# Mutating a nanobody at its interface with bacteriophage Gp15

The target was the bacteriophage Gp15 protein.

Target sequence: MINVMLDPLPEEWNGYKVNTSFRIGIQVFLVQYDKELNEYEKSDALIYLLFDEREHPDGDDLRQCVEWFLNGWFHDKPGSSKDNRRLVDYDIDQWRIYADFRQIYGIDLSLDEMHWWMFNGLLWNMPYKQSSFQQVIEIRRKKITSKMGKEERQAIKEAQEMYALEQPEEKKEYTEDEKAKIDEYDQMMAEIRAKKKAEKELGLV

Starting nanobody: QLQLVESGGGLVQAGGSMRLSCAASRNTYYIPLGWHRQAPGKQRELVAKIFLWKTSYADSVKGRFTISRDNTKNTVYLQMNSLKVEDTAVYYCAAFFRAFRYAYWGQGTQVTVSS

Structure prediction before any mutation:
């Protein structure tokens, strides 16, 4: 367990050096939501972003490393909320985030550097009353309940429409044929990565 | 499918300059793109590569060639200055996927440097 007040933030995962700049974290997020990239292109972009030309994990180890990088700043038990809605878009929210860092912390994100975990710790703990970003996040997050009056529900709905983000496609149940194709693809990618790793270790590439 | 089309090649005298263009069929900001070249009788070699803001060059072209990107036009450029006869080759635009060497290649454009 890392304590940000006591420990330096990590720059390695299982012996792999990782690019941990918050700028890299933003790019990883944007890659994952890019509709024009296929899964090969996304995986490859993540490898270049996190590892440059260096050695990198493959397959499930890569997935674990990306999860650790994206969410390792959060020490609470993951998955307590079942809400899969996208709450932030670093393109759409760019000026809110930039302005809040300038106003609240005196940090110029266009010039300064920090670890992705430091960036998230600061971003998600901004005082609500001073942060336009946090106010928009709360609007997007708010759930309408049966205990709310009609006028309150309508006001929440109107605010949410104003700040709405395009949501990722819901998980759909795949047909048996689609499941088989997905499994074939995943197996093929694992075999290709294993072969490339073996060839590199033997000096064949 | 990503498609890459090179243009801008031709004949140039040694010491001259030339700019190659690689037009992509869609946005390639997150796709590593590079220029490769193949002289007659030689193997294809990487000349320059760009990914996001990061660029790299073969030692033989450092200081003379510059790779750049215009994302609004989905186009990657290779500015070639102080051209030498040794730069004569077919130049290919390519996108490489490091994970298993899959690539999208252009058709190539001939660059000929005369003395």
């Amino acid at each position: 367990m890392i304590n940000v007040m006591l420990d330096p933030l990590p720059e390695e995962w299982n012996g792999y050096k990782v690019n941990t700049s918050f700028r890299i974290g933003i790019q990883v997020f944007l890659v994952q939501y890019d509709k024009e990239l296929n899964e090969y292109e996304k995986s490859d972009a993540l490898i270049y972003l996190l590892f440059d030309e260096r050695e990198h994990p493959d397959g499930d180890d890569l997935r674990q490393c990306v999860e650790w990088f994206l969410n390792g700043w959060f020490h609470d038990k993951p998955g307590s909320s079942k809400d899969n809605r996208r709450l932030v878009d670093y393109d759409i929210d760019q000026w809110r985030i930039y302005a809040d860092f300038r106003q609240i912390y005196g940090i110029d994100l266009s010039l300064d550097e920090m670890h992705w975990w430091m960036f998230n710790g600061l971003l998600w703990n901004m005082p609500y009353k001073q942060s336009s970003f946090q106010q928009v996040i709360e609007i997007r997050r708010k759930k309408i309940t049966s205990k709310m009056g009609k006028e309150e529900r309508q006001a929440i709905k109107e605010a949410q429409e104003m700040y709405a983000l395009e949501q990722p496609e819901e998980k759909k149940e795949y047909t048996e044929d689609e499941k088989a194709k997905i499994d074939e693809y995943d197996q093929m990618m694992a075999e290709i990565r294993a072969k490339k790793k073996a060839e590199k270790e033997l000096g064949l590439v | 499918q990503l498609q890459l089309v090179e243009s801008g090649g031709g004949l140039v005298q040694a010491g001259g300059s030339m700019r190659l263009s690689c037009a992509a069929s869609r946005n390639t900001y997150y796709i590593p793109l590079g220029w490769h070249r193949q002289a007659p009788g030689k193997q294809r070699e990487l000349v320059a590569k760009i990914f996001l803001w990061k660029t790299s060059y073969a030692d033989s072209v450092k200081g003379r060639f510059t790779i750049s990107r215009d994302n609004t036009k989905n186009t990657v450029y290779l500015q070639m200055n102080s051209l030498k006869v040794e730069d004569t080759a077919v130049y290919y635009c390519a996108a490489f996927f490091r994970a298993f060497r899959y690539a999208y290649w252009g058709q190539g454009t001939q660059v000929t440097v005369s003395s």

Every structure and every effect on binding described here was predicted by computer, not measured.

## CDR3 and CDR2 along the target's helices

The first variant was F96H+F100I in CDR3 (residues are numbered sequentially along each chain). Binder Phe96 grazed target Asp44, while Phe100 rested on target Tyr40 and Met189. In silico, the pair left affinity about unchanged, so the starting design remained the current lead. His96 only skimmed target Asp44 and Tyr48, and Ile100 kept Tyr40 but lost Met189, suggesting that the methionine contact was dispensable.

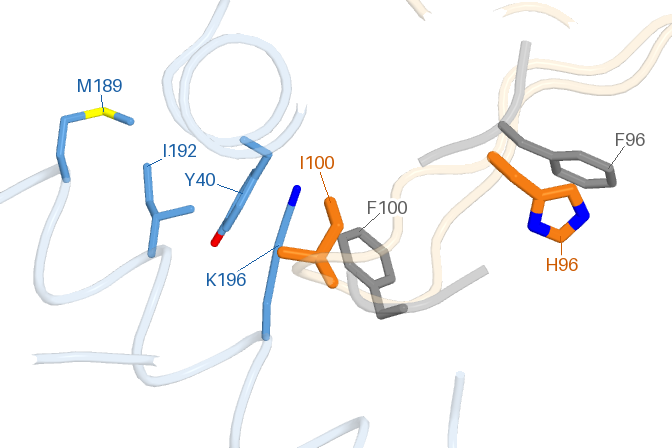
F96H+F100I near target Tyr40, Met189, Ile192 and Lys196, with old side chains gray, new ones orange and target residues blue. Here and below, any dashes link polar atoms that lie close in one sampled model; the description keeps to bonds found in a majority of the models.

R98P replaced a CDR3 arginine that lay against target Tyr48 and Glu53, hydrogen-bonded to the backbone of target residues 52–54, and bonded to target Asp44 through its own backbone. The computed call was worse. The binder shifted, and Pro98 merely leaned on Asp44, probably because proline has neither a backbone NH nor arginine's reach.

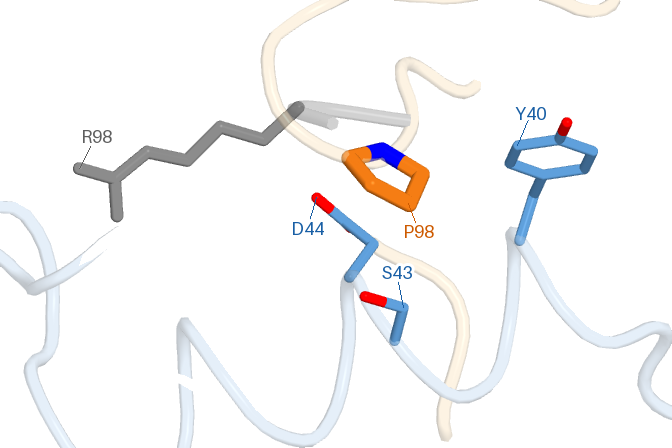
R98P beside target Tyr40, Ser43 and Asp44, with the earlier binder overlaid on the new pose.

W53Y shrank a CDR2 ring that touched target Ile24 and Gln27. Adding it was predicted to make binding no different, and it was not kept. Tyr53 found no stable partner, and binder Leu52 lost target Gln27, so these contacts apparently contributed little.

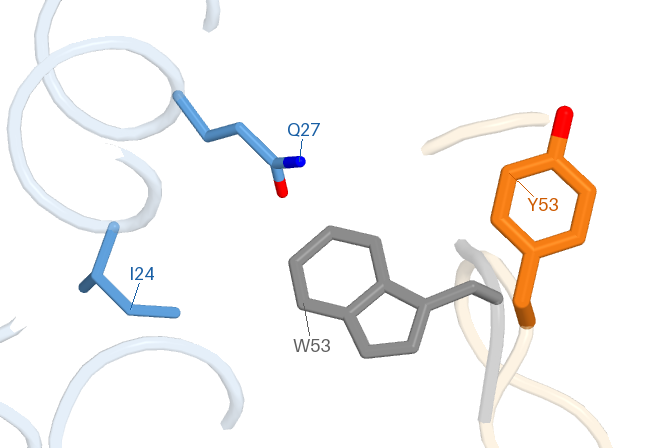
W53Y with target Ile24 and Gln27.

R101P changed a CDR3 arginine that had no lasting contact with the target. With this mutation, the complex was expected to form more readily, and the variant became the current lead. Pro101 met target Tyr185, binder Ala99 settled against target Ser43 and Asp44, and binder Arg98 gained a hydrogen bond to target His56. Proline restricts the backbone and may have held the loop in a shape suited to binding.

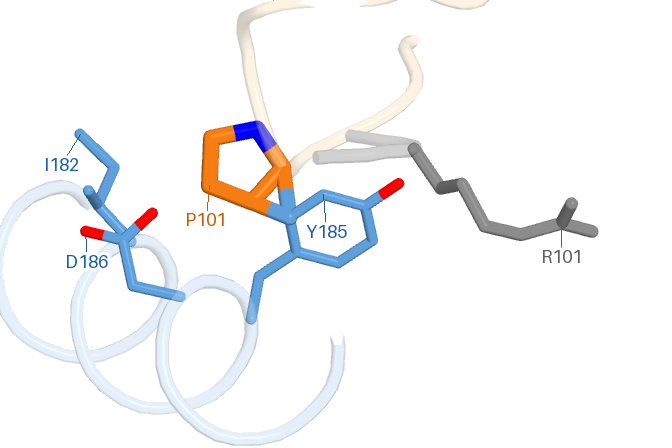
R101P near target Ile182, Tyr185 and Asp186, with the earlier binder overlaid on the new pose.

K54R+Y102N altered CDR2's Lys54, which formed a salt bridge with target Asp52, and CDR3's Tyr102, which lay against target Lys181. In silico, affinity fell sharply. The binder could no longer be placed reliably, so no contacts explained the loss, and neither mutation could be blamed alone.

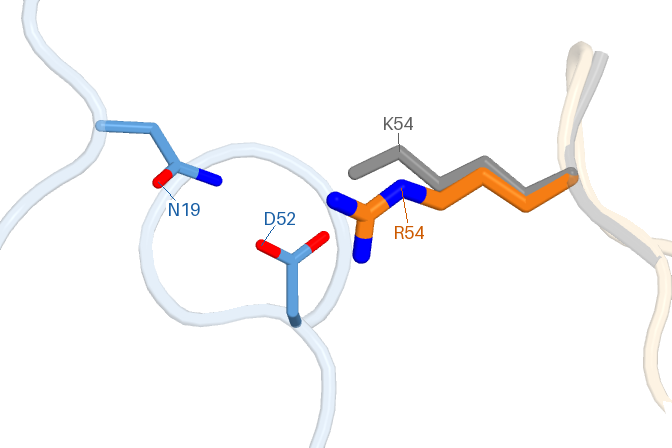
K54R near target Asn19 and Asp52, with the variant overlaid on the earlier pose.

Y102F removed only the hydroxyl from the ring touching target Lys181. The predicted call was no difference, and the current lead stood. Phe102 kept that contact, while binder Gln1 gained a backbone hydrogen bond to target Glu178 and binder Arg98 lost its bond to target His56. The ring alone seemed sufficient.

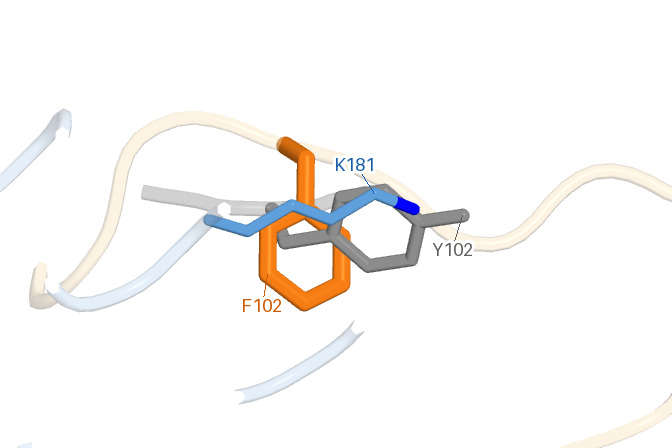
Y102F beside target Lys181.

F100R put a charged side chain where the binder's phenylalanine met target Tyr40. Adding it made modelled binding much weaker. Arg100 still reached Tyr40, but binder Ala99 no longer nestled against target Ser43 and Asp44, and binder Tyr104 lost a hydrogen bond to target Glu41. Since isoleucine had been tolerated alongside F96H, the site probably preferred a nonpolar group.

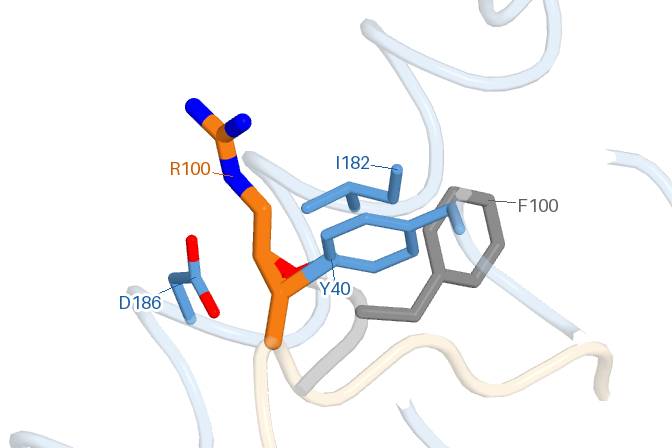
F100R near target Tyr40, Ile182 and Asp186, with the earlier binder overlaid on the new pose.

## CDR1 and the base of CDR3

I31V trimmed one carbon from a CDR1 side chain resting on target Leu37. Afterward, the complex was predicted to form far less readily. Val31 hardly reached Leu37, and binder Phe51 lost target Leu49. Hydrophobic contacts depend on a close fit, which may explain why so small a change cost so much.

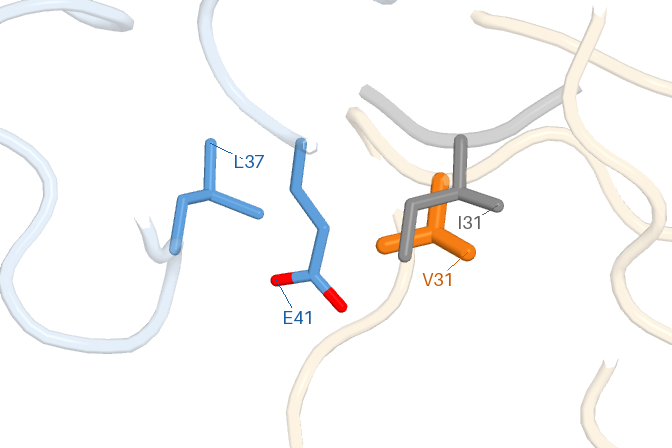
I31V with target Leu37 and Glu41.

Y29S removed a CDR1 ring that only brushed target Gln27. In silico, it lowered affinity greatly. No dependable binding arrangement emerged, and the tyrosine's faint contact did not account for the size of the loss.

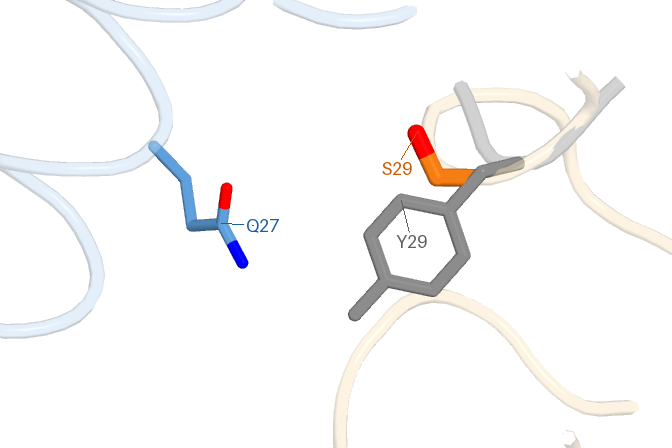
Y29S beside target Gln27.

F96I placed a branched aliphatic side chain at the base of CDR3, where Phe96 grazed target Tyr48 in the current lead. The computed call was better, and F96I was carried forward with R101P. Ile96 touched Tyr48 just as lightly, and binder Ala99 lost target Ser43, so the contacts left the gain unexplained.

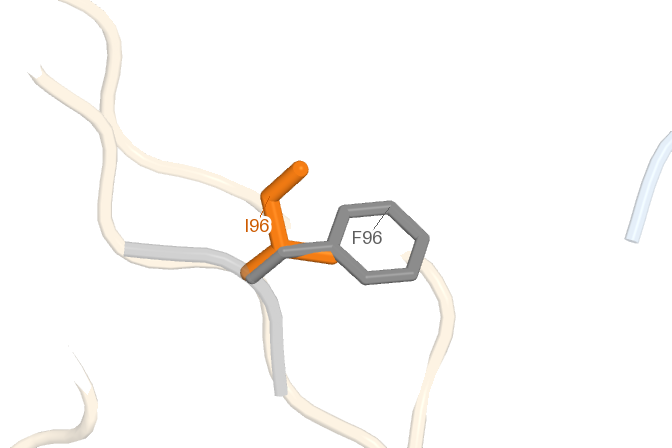
F96I with the earlier binder overlaid on the new pose and no target residue close enough to draw.

## The loops around target Tyr40, Asp44 and Asp52

K54L+F100I changed binder Lys54, the salt-bridge partner of target Asp52, and Phe100, now against target Tyr40 and Ile192. Adding the pair was expected to weaken binding. Leu54 only skimmed target Tyr48 and Asp52, and Ile100 kept just Tyr40. Binder Arg26 and Trp53 lost packing against target Glu36 and Gln27, respectively, although binder Tyr104 gained a hydrogen bond to target Glu178. The missing salt bridge was a plausible cause, but K54L was never tested alone.

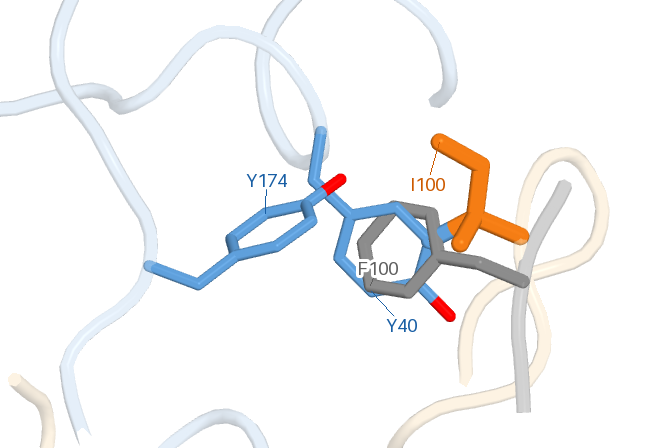
F100I near target Tyr40 and Tyr174, with the earlier binder overlaid on the new pose.

P32M+F97Y altered CDR1's Pro32, which touched target Tyr48, and CDR3's Phe97, which covered target Glu41 and Asp44. With both mutations, the modelled complex formed less readily. Those contacts survived and Tyr97 added target Tyr40, but hydrogen bonds from binder Ala99 to Asp44 and binder Tyr104 to Glu41 disappeared. Extra bulk at either position may have nudged CDR3 out of alignment.

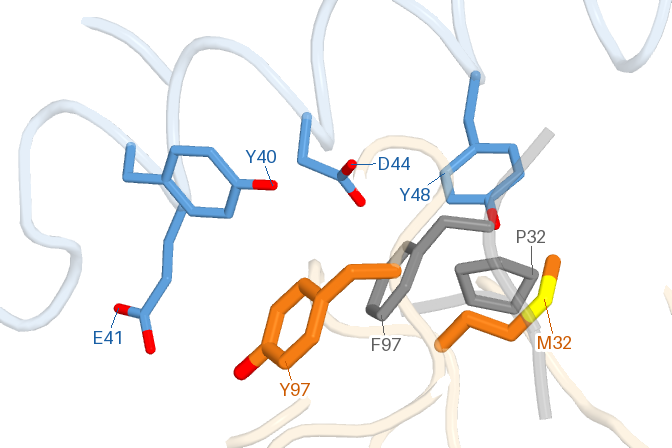
P32M+F97Y with target Tyr40, Glu41, Asp44 and Tyr48.

P101M exchanged the CDR3 proline, by now only grazing target Lys196, for a flexible hydrophobic residue. In silico, affinity dropped. Met101 made no persistent contact, and with so little direct contact to lose, the cost probably came from freeing the backbone.

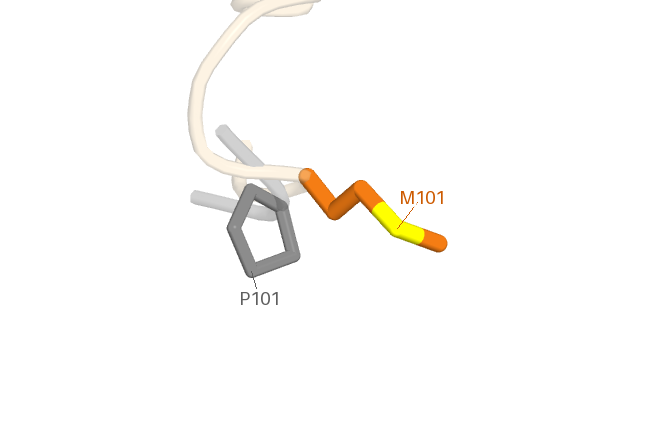
P101M with the earlier binder overlaid on the new pose and no target residue close enough to draw.

R98N shortened and neutralized the binder side chain that reached target Tyr48, Glu53 and the backbone of residues 52–54. The predicted call was much worse. Asn98 retained only its backbone hydrogen bond to target Asp44, while target Gln27 gained a hydrogen bond from binder Tyr29 and lost binder Trp53. As with proline, the likely problem was losing a long, positive hydrogen-bond donor beside an acidic loop.

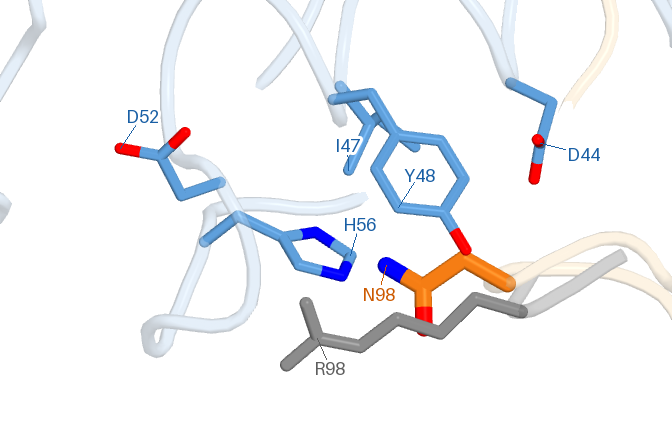
R98N near target Asp44, Tyr48, Asp52 and His56, with the earlier binder overlaid on the new pose.

F100Y+P101R added a hydroxyl to the binder ring touching target Tyr40 and Ile192, and replaced the proline near target Lys196. Adding both made predicted binding far weaker. Tyr100 touched target Tyr40 and Ser43, while Arg101 had no stable partner. Binder Lys49 gained a hydrogen bond to target Tyr48, but binder Arg26 lost target Glu36 and binder Tyr104 lost its bond to target Glu41, suggesting a disturbance beyond the mutated sites.

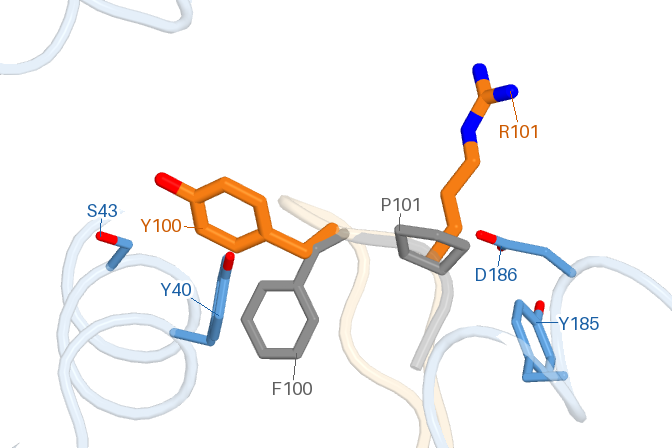
F100Y+P101R near target Tyr40, Ser43, Tyr185 and Asp186, with the earlier binder overlaid on the new pose.

P101R alone restored the original arginine in place of the proline that brushed target Lys196. The complex was then expected to form less readily. Arg101 again held no lasting contact, consistent with proline shaping the loop. The loss was smaller than with F100Y+P101R, implying that the hydroxyl at position 100 had added a cost of its own.

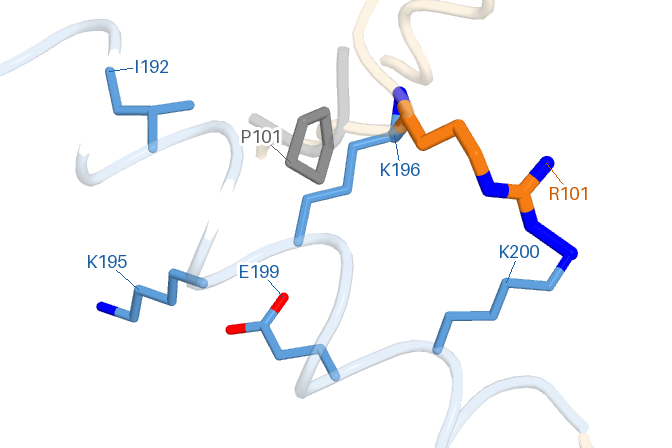
P101R with target Ile192, Lys195, Lys196, Glu199 and Lys200.

## CDR1 beside target Gln27

Y30G removed a CDR1 side chain that hydrogen-bonded to target Gln27 and lay across Gln27, Val31 and Leu37. In silico, affinity fell steeply. The binder shifted, and Gly30 scarcely reached target Leu37 and Glu41. Binder Leu52, Trp53 and Phe97 lost target Leu49, Ile24 and Glu41, respectively, although binder Lys49 met target Tyr48. The tyrosine probably served as an anchor that also positioned the other loops.

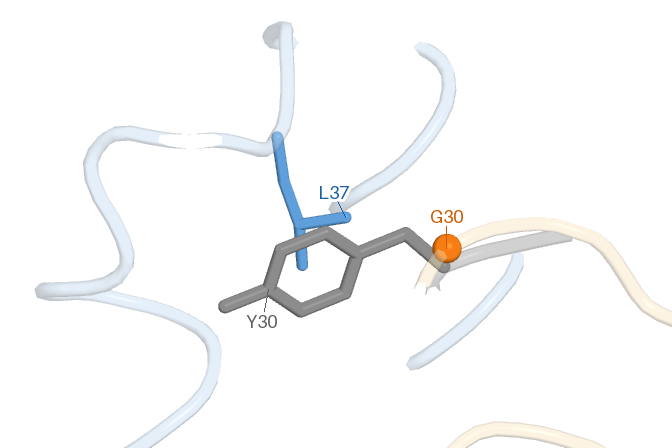
Y30G beside target Leu37, with the earlier binder overlaid on the new pose.

T28I+Y29R changed CDR1's Thr28, which had no stable target contact, and Tyr29, which lightly touched target Gln27. The computed call was better, and this variant became the current lead. Ile28 found no partner, but Arg29 formed a salt bridge with target Asp91. Binder Gln1, Tyr30 and Ala99 gained contacts with target Glu178, Leu30 and Ser43, respectively, while binder Pro32, Trp53 and Arg98 gave up some packing. Arginine offered reach and charge that serine had lacked, a plausible source of the gain, though neither mutation was tested separately.

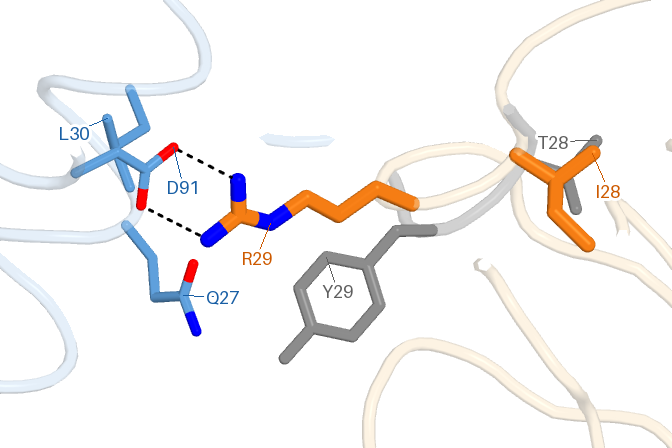
T28I+Y29R near target Gln27, Leu30 and Asp91, with the earlier binder overlaid on the new pose.

## The whole interface

The best design carried T28I+Y29R+F96I+R101P. It was predicted to bind far better than the starting nanobody, with a confidently modelled interface.

Final sequence: QLQLVESGGGLVQAGGSMRLSCAASRNIRYIPLGWHRQAPGKQRELVAKIFLWKTSYADSVKGRFTISRDNTKNTVYLQMNSLKVEDTAVYYCAAIFRAFPYAYWGQGTQVTVSS

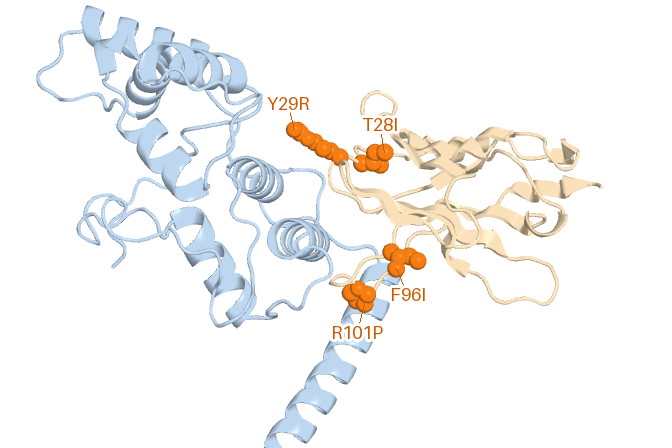
The final complex, with the target pale blue, the binder pale orange and the side chains of T28I+Y29R+F96I+R101P as orange spheres.

The predictions favored a binder that met Gp15's acidic residues with positive side chains. Binder Arg26, Arg29 and Lys54 paired with target Glu41, Asp91 and Asp52, respectively, and binder Lys49 and Arg98 with target Glu53. Backbone hydrogen bonds from binder Arg98 and Ala99 held target Asp44.

They also favored close hydrophobic packing: an aromatic Tyr30 and a full-length Ile31 against target Leu37, and a nonpolar Phe100 against target Tyr40. CDR3 did best with isoleucine at 96 and proline at 101, which finally lay against target Lys181, Ile182 and Tyr185. Either aromatic residue tried at binder positions 53 and 102 served about equally well.

The changes to avoid, by these predictions, were shortening binder residues 30, 31 or 98, placing serine at 29, making 100 charged or more polar, and giving up Pro101. Mutations at 32, 54 and 97 also called for caution, though that evidence came only from paired changes.